Engineer: The target is nicotinate-nucleotide adenylyltransferase from Zooshikellaceae: MTQDSIGVFGSAFNPPTCGHLDAIKQAAPHFTTILLLPAAAHAFNKQMLDFHSRLALLKCFVKDLPKLSCKIEICGIEQDMLSNHPQKPVYTYDVLKLLSEQYAPSAKVQFILGPDNAKPEIWQKFYKADEIKQQWGTFVVQEQEAVRSTLAREKLQSFYKAEDEKRTHIHQQLSKILTPGVLHYIQQHQLYQA

The starting nanobody, numbered sequentially along its chain, is: QVQLQESGGGLVQPGGSLRLSCAASGSAFDLHRQGWYRQTPGNQRELVATIFGRYATKYADSLKGRFTISRENAENTVYLQMNSLKPEDTAIYYCKYKSFFVTNGNDSYWGQGTQVTVSS

In silico complex, binder last:
């Protein structure tokens, strides 16, 4: 009767931030479940933690979420796809196809798209972007908080380099960018230090 | 918790066929890979075949062409069709289930195994 609706939110989550939280809060009323889909590839070309560390951060992030109207799950499928076929890039199209095939017709899958990725010049770089829109559709979130993982990483590097007097101020800035459990985990493990 | 129910093993003559079944229960909604492994005494379990979704299959190279893994209309049930069976296929066959929902600690589950014996 009522069909479940699955939102797929892909990101590096490097680290997850209050910007991701804002996106999830906007999307939550529109889905029965949101799958958080951490990227498996792309780690070696940027300041990007290994997949295991990003999963640990994402688990902390999920614990920090407020009550939402939808279920939140972390989906590690990209790492499995990469491991099983290391020579083949993991494309969002292929992930959505597998998810849709697994759960059709009982659940409808839609791709959640951040505002940067929704820009035409960026979206067109997605493999089979038009087919993704036609088959599953996109749910575009608006940027209500200008908080990105790049900002978080920059502030963390400033924190590690700063003199003691400046660290308290930078930490206060970080607490507005990162959720408490994520920030604690990063500090406990000294992540993003270089 | 995921529970796996294997069936379809037994005794068969060389050249014969068997169809193994593995039903998974205990998850209302899940994304997963299922597969078959086999084990002879004194050896490690070895891959036979895995399937994700309906068509993303992988086989051990030595078994390609004789064995077919498939998923039918029943969710969380996979089959292993074994044709042209040989005595060296004699083993305990285990179903494996791997969830991609990694929020919890344990993402892999094994069945109890089903004996396949190929003997004249």
């Amino acid at each position: 009767m009522t069909q479940d609706s699955i939102g797929v939110f892909g990101s590096a989550f490097n680290p997850p931030t209050c910007g991701h939280l804002d996106a999830i809060k906007q999307a939550a009323p529109h889905f029965t479940t949101i799958l958080l889909l951490p990227a498996a590839a792309h780690a070696f070309n940027k300041q990007m933690l290994d997949f295991h560390s990003r999963l640990a951060l994402l688990k902390c992030f999920v614990k920090d979420l407020p009550k939402l109207s939808c279920k939140i799950e972390i989906c590690g499928i990209e790492q499995d796809m990469l491991s099983n076929h290391p020579q083949k890039p993991v494309y969002t199209y292929d992930v959505l196809k597998l998810l849709s095939e697994q759960y059709a017709p009982s659940a409808k899958v839609q791709f959640i798209l951040g505002p940067d990725n929704a820009k035409p010049e960026i979206w067109q770089k997605f493999y089979k972007a038009d087919e993704i829109k036609q088959q599953w559709g996109t749910f575009v979130v608006q940027e209500q908080e200008a908080v990105r993982s790049t900002l978080a990483r920059e502030k963390l590097q400033s924190f590690y380099k700063a003199e003691d007097e400046k660290r308290t101020h930078i930490h206060q800035q970080l607490s507005k960018i990162l959720t408490p459990g994520v920030l604690h985990y990063i500090q406990q493990h000294q992540l993003y230090q270089a | 918790q995921v529970q796996l129910q294997e069936s379809g093993g037994g005794l068969v003559q060389p050249g014969g066929s068997l169809r193994l079944s593995c039903a998974a229960s205990g998850s209302a909604f899940d994304l997963h890979r299922q597969g078959w492994y086999r084990q002879t005494p004194g050896n490690q379990r070895e891959l036979v075949a895995t399937i994700f979704g309906r068509y993303a299959t992988k086989y051990a190279d030595s078994l390609k062409g004789r064995f077919t893994i498939s998923r039918e209309n029943a969710e969380n049930t996979v089959y292993l069709q074994m044709n042209s069976l040989k005595p060296e296929d004699t083993a305990i066959y285990y179903c494996k289930y791997k969830s991609f929902f990694v929020t919890n600690g344990n993402d892999s589950y094994w069945g109890q195994g089903t004996q396949v014996t190929v003997s004249s």

Analyst: Every structure and outcome here reflects a computed prediction of the interface, not a laboratory measurement.

Engineer: What does Phe52→Trp do in the binder's CDR2?

Analyst: It is expected to hurt. The larger ring keeps target Ile77 but trades Leu98 for Met81 and Asn84, suggesting that it fits poorly where phenylalanine sits.

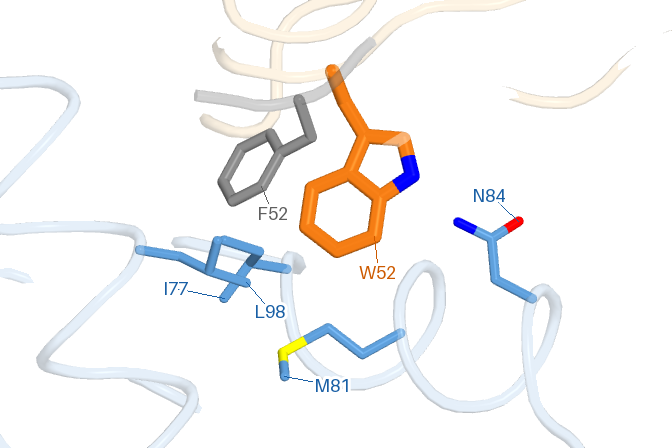
Binder Phe52→Trp, old side chain gray and new orange, with target Ile77, Met81, Asn84 and Leu98 in blue. Only one of the repeated predictions is pictured each time, with dashes for its possible hydrogen bonds; some don't hold up in repeat predictions, and the text doesn't count them.

Engineer: And Val102→Thr in CDR3?

Analyst: Predicted binding is greatly reduced. Valine rests against target Leu55 and Ile74, with a backbone hydrogen bond to the latter, whereas the mutant cannot be placed reliably. Threonine is similarly shaped, so the likely problem is its hydroxyl sitting against nonpolar side chains.

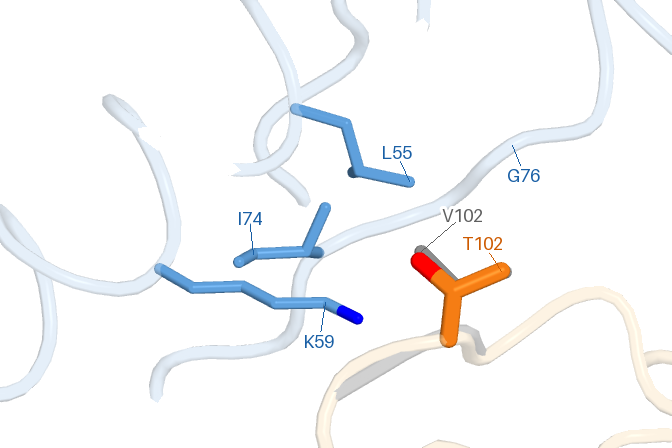
Val102→Thr beside target Leu55, Lys59, Ile74 and Gly76.

Engineer: What about Leu31→Ile and Arg33→Leu in CDR1, with Thr103→Gly in CDR3?

Analyst: Together they reduce predicted binding. Position 31 exchanges target Ile77 for Cys75 and Tyr103. The binder loses Arg33's salt bridge to target Asp80 and Thr103's hydrogen bonds to target Glu73 and Ile74, which may outweigh the new packing.

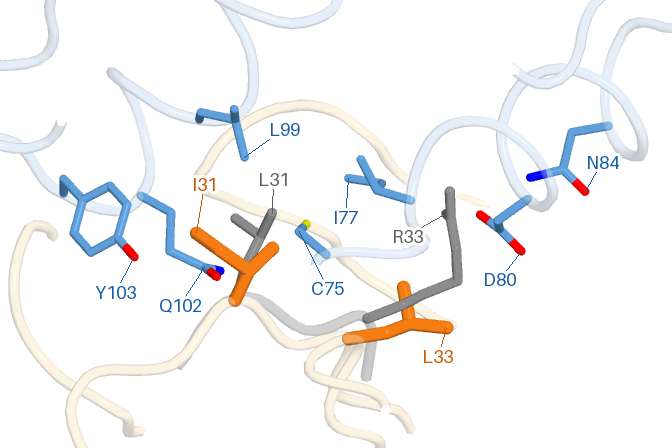
Leu31→Ile and Arg33→Leu near target Cys75, Ile77, Asp80 and Tyr103.

Engineer: How do Phe100→Tyr and Phe101→Gly fare in CDR3?

Analyst: They are expected to hurt badly. In the template, Phe100 lies against target Ile77 and Asp80, and Phe101 against target Leu35, Glu73 and Cys75. The mutant has no dependable placement. Glycine removes a ring and may loosen the loop, but either mutation could be responsible.

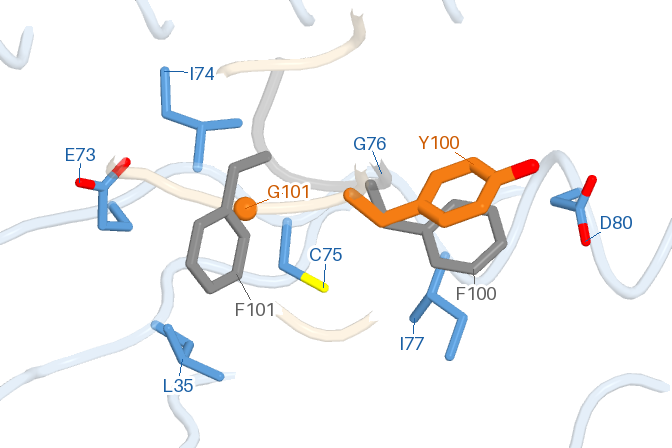
Phe100→Tyr and Phe101→Gly overlaid on the template's pose, with target Leu35, Glu73, Cys75, Ile77 and Asp80.

Engineer: What happens with Phe52→Leu?

Analyst: Predicted binding is improved, and this becomes the template. Leucine keeps the contacts with target Ile77 and Leu98, and binder Leu31 now reaches Leu98 too. A smaller nonpolar side chain may let both loops settle onto this patch.

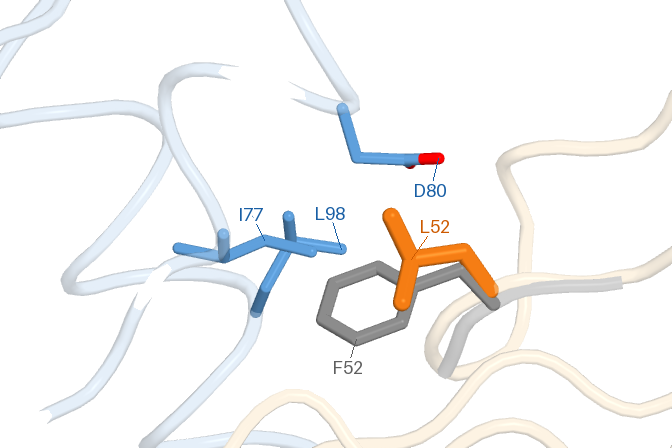
Phe52→Leu with target Ile77, Asp80 and Leu98.

Engineer: Suppose Asp30→Tyr and Leu31→Asn in CDR1 accompany Leu52→Val?

Analyst: That is expected to hurt. Position 30 loses backbone hydrogen bonds to target Gln102 and Tyr103. Asn31 bonds to the backbone of target Leu98 but gives up leucine's nonpolar packing, while Val52 leaves target Ile77 and Leu98 for Asp80. Poorer coverage of the hydrophobic patch is a plausible cause.

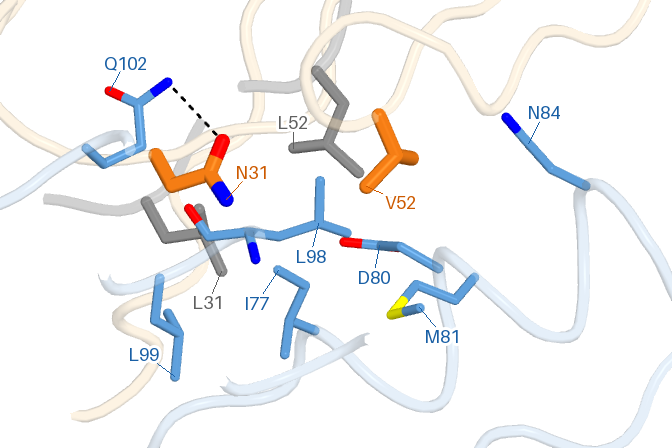
Leu31→Asn and Leu52→Val near target Ile77, Asp80, Leu98 and Leu99.

Engineer: And Phe29→Tyr in CDR1, with Arg33→Asn and Phe101→Pro?

Analyst: Predicted binding falls sharply. The salt bridge to target Asp80 becomes a hydrogen bond, though binder Lys98 supplies another bridge as the pose shifts. Pro101 keeps phenylalanine's partners, but its neighbors lose a backbone bond to target Gly76 and packing against Ile74. Proline may distort CDR3, although its effect is not isolated.

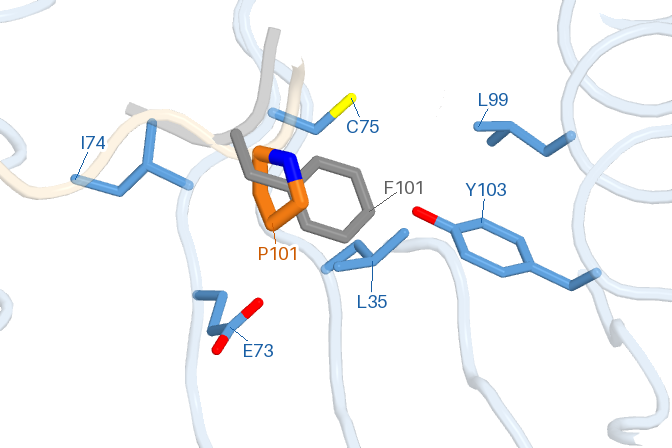
Phe101→Pro beside target Leu35, Glu73 and Cys75.

Engineer: What does Ala56→Asp do in CDR2?

Analyst: It reduces predicted binding. Alanine has no stable partner, and aspartate adds hydrogen bonds to target Asn84 and His85. However, binder Phe29 and Leu31 lose target Ile6 and Leu98, respectively. The new bonds may not repay that lost packing.

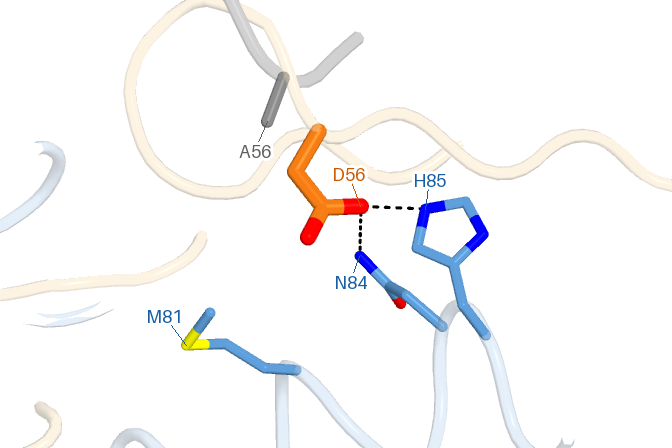
Ala56→Asp with target Met81, Asn84 and His85.

Engineer: How about Leu52→Tyr?

Analyst: This is expected to hurt severely. Leucine's fit against target Ile77 and Leu98 gives way to an uncertain pose. The patch again seems to prefer leucine to a bulky ring.

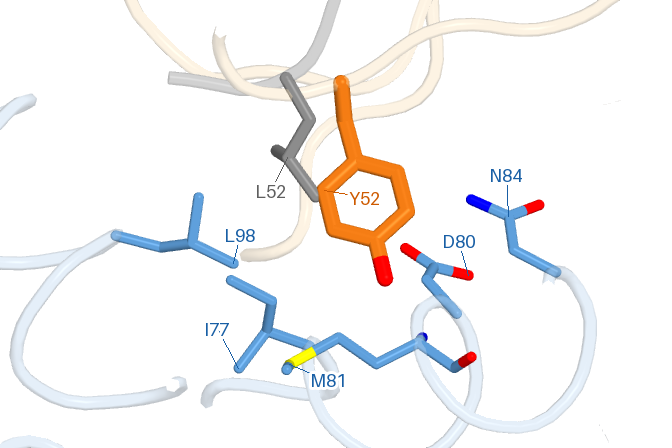
Leu52→Tyr near target Ile77, Met81 and Leu98.

Engineer: What comes of Asp30→Arg with Phe101→Ile?

Analyst: The pair is expected to help, and both enter the template. Arg30 leans on target Gln102, replacing aspartate's backbone bonds. Ile101 keeps target Glu73 and Cys75 but releases Leu35. The pose shifts, bringing binder Leu52 against target Asp80 and Met81. These contacts do not clearly explain the gain.

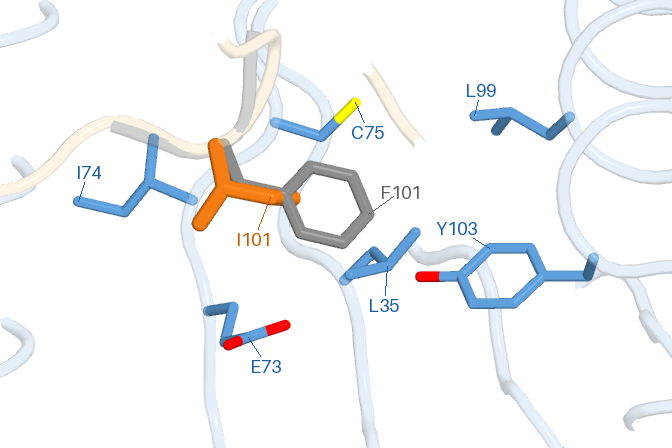
Phe101→Ile beside target Leu35, Glu73 and Cys75.

Engineer: And Gly53→Pro in CDR2?

Analyst: Predicted binding is reduced. Glycine only grazes target Leu98 and Gln102, while proline gains a backbone bond to Gln102. Yet binder Leu52 loses target Asp80 and Met81, and binder Tyr55 loses target Asp94. The loop may need glycine's flexibility.

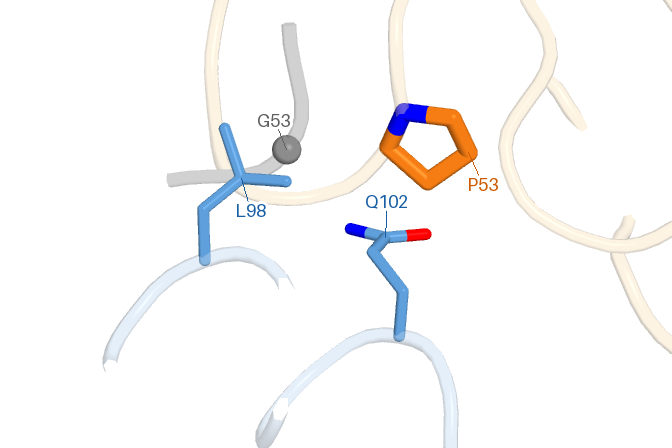
Gly53→Pro with target Leu98 and Gln102.

Engineer: What about Leu31→Phe plus Val102→Tyr?

Analyst: They are expected to hurt. Position 31 still meets target Gln102 and Tyr103, and Tyr102 keeps valine's contacts while adding target Gly76. The contacts offer no clear reason for the decline.

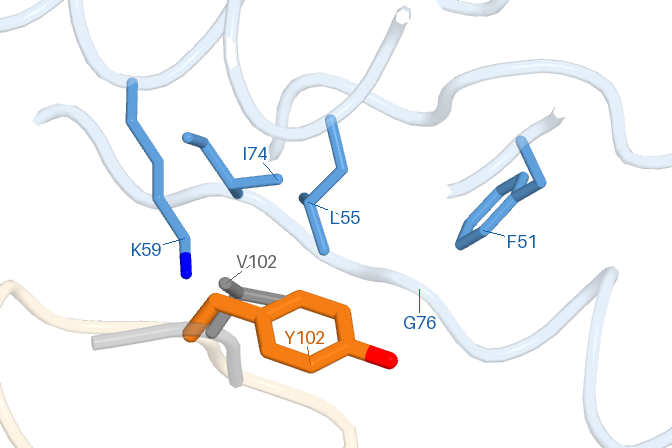
Val102→Tyr near target Leu55, Ile74 and Gly76.

Engineer: Suppose Val102→Tyr comes instead with His32→Tyr in CDR1 and Arg54→Leu in CDR2?

Analyst: This mutant also has reduced predicted binding. Tyr102 again adds target Gly76, Tyr32 merely brushes target Gln102, and Leu54 adds a backbone bond to target Glu101. The pose shifts and binder Leu52 and Tyr55 both lose target Met81, which may contribute.

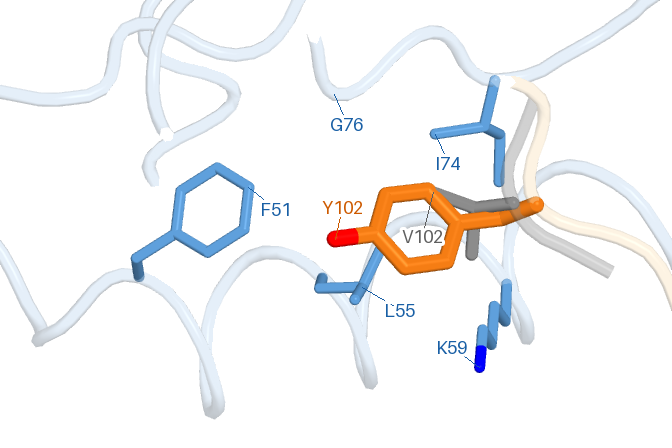
Val102→Tyr with target Phe51, Leu55, Ile74 and Gly76.

Engineer: How do Thr50→Ser and Leu52→Trp in CDR2 fare with Lys98→Asn in CDR3?

Analyst: Predicted binding is much reduced. Position 50 loses a faint contact with target Asn84, Trp52 misses target Leu98, and binder Lys98's salt bridge to target Asp80 disappears. Both excess bulk and lost charge pairing probably matter.

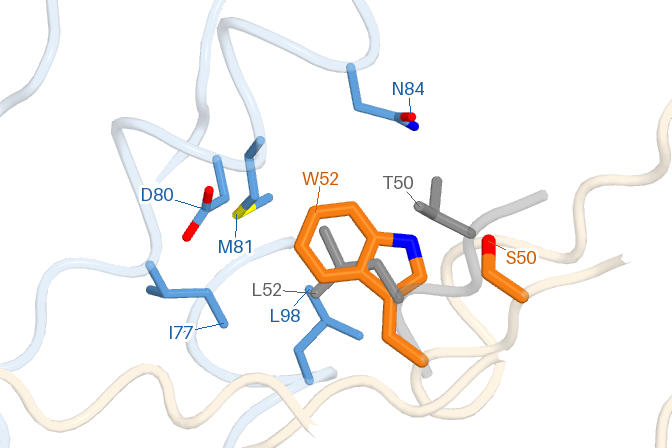
Leu52→Trp and Thr50→Ser near target Asp80, Met81, Asn84 and Leu98.

Engineer: What about Ala56→Asp, Phe100→Leu and Val102→Tyr together?

Analyst: They improve predicted binding, and all three join the template. Asp56 trades alanine's contact with target Asn84 for a hydrogen bond to His85. Leu100 preserves phenylalanine's contacts, and in a shifted pose Tyr102 adds target Phe51 and Gly76. Two of these mutations appear in poorer mutants, so context seems to matter, but none can take sole credit.

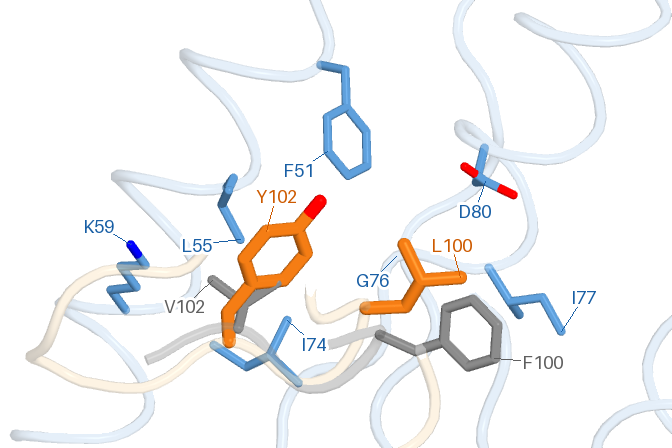
Val102→Tyr and Phe100→Leu with target Phe51, Leu55, Gly76 and Ile77.

Engineer: And Arg33→Leu by itself?

Analyst: It is expected to hurt. Arginine lies against target Asp80 and Asn84 and forms a salt bridge with the aspartate. Shorter, uncharged leucine hardly reaches either, which suggests that this site rewards length and positive charge.

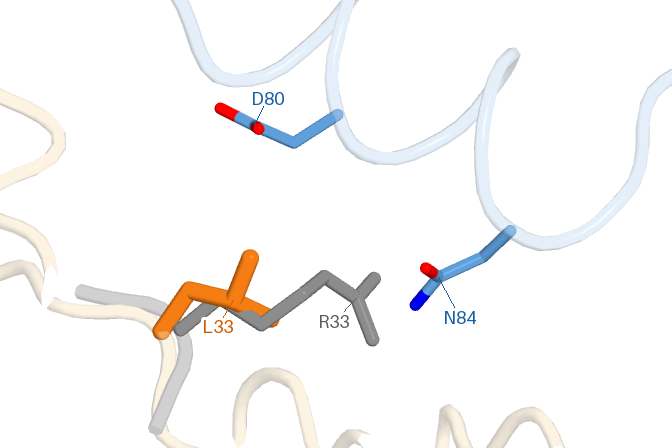
Arg33→Leu beside target Asp80 and Asn84.

Engineer: What does Leu31→Phe do alone?

Analyst: Predicted binding is essentially unchanged, so the template keeps leucine. The ring retains target Ile77 and Gln102 and adds Cys75, Leu98, Leu99 and Tyr103. Touching more of the target does not necessarily mean fitting it better.

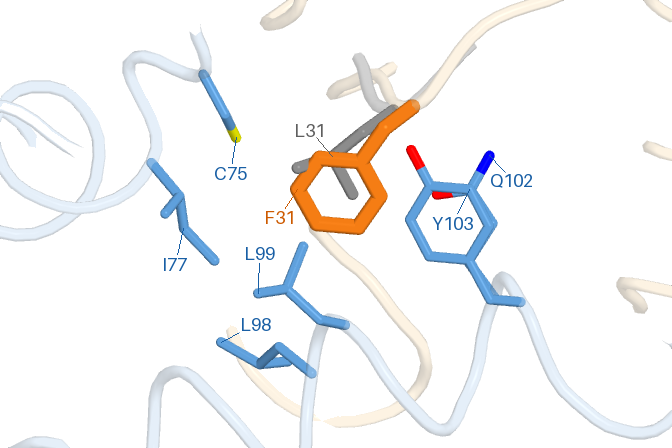
Leu31→Phe among target Cys75, Ile77, Leu98, Leu99, Gln102 and Tyr103.

Engineer: Which design is best overall?

Analyst: The template carrying Asp30→Arg, Phe52→Leu, Ala56→Asp, Phe100→Leu, Phe101→Ile and Val102→Tyr. Its predicted binding is greatly improved over the start, and its interface is confidently modelled. Its sequence is: QVQLQESGGGLVQPGGSLRLSCAASGSAFRLHRQGWYRQTPGNQRELVATILGRYDTKYADSLKGRFTISRENAENTVYLQMNSLKPEDTAIYYCKYKSLIYTNGNDSYWGQGTQVTVSS

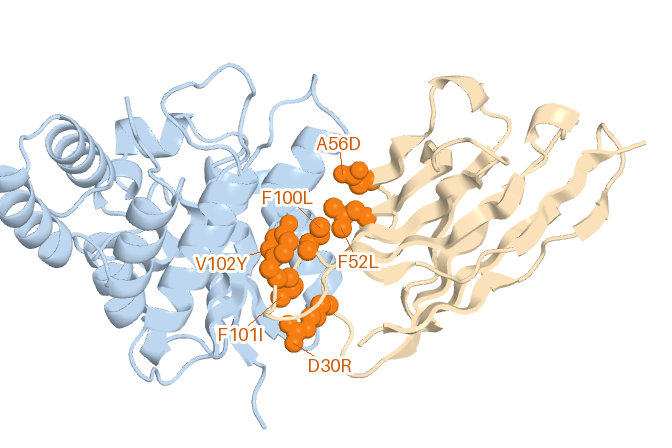
The final complex, target pale blue and binder pale orange, with side chains that differ from the start as orange spheres.

Engineer: So what does this target want from a binder?

Analyst: The predictions favor a CDR3 whose backbone at 100 and 102 hydrogen-bonds to target Gly76 and Ile74, supported by largely nonpolar side chains: Leu100, Ile101 and valine or, in this combination, tyrosine at 102. Near target Ile77, they favor leucine at binder position 52 and leucine or phenylalanine at 31.

Around that core, binder Arg33 pairs with target Asp80. In the final model, binder Arg30 also forms a salt bridge with target Glu73, and binder Asp56 bonds to target His85, though neither has a benefit shown in isolation.

The predictions argue against aromatic rings at binder position 52, threonine at 102, proline at 53 and removing Arg33's charge. Glycine or proline at 101 also looks risky, judging only from combined mutations.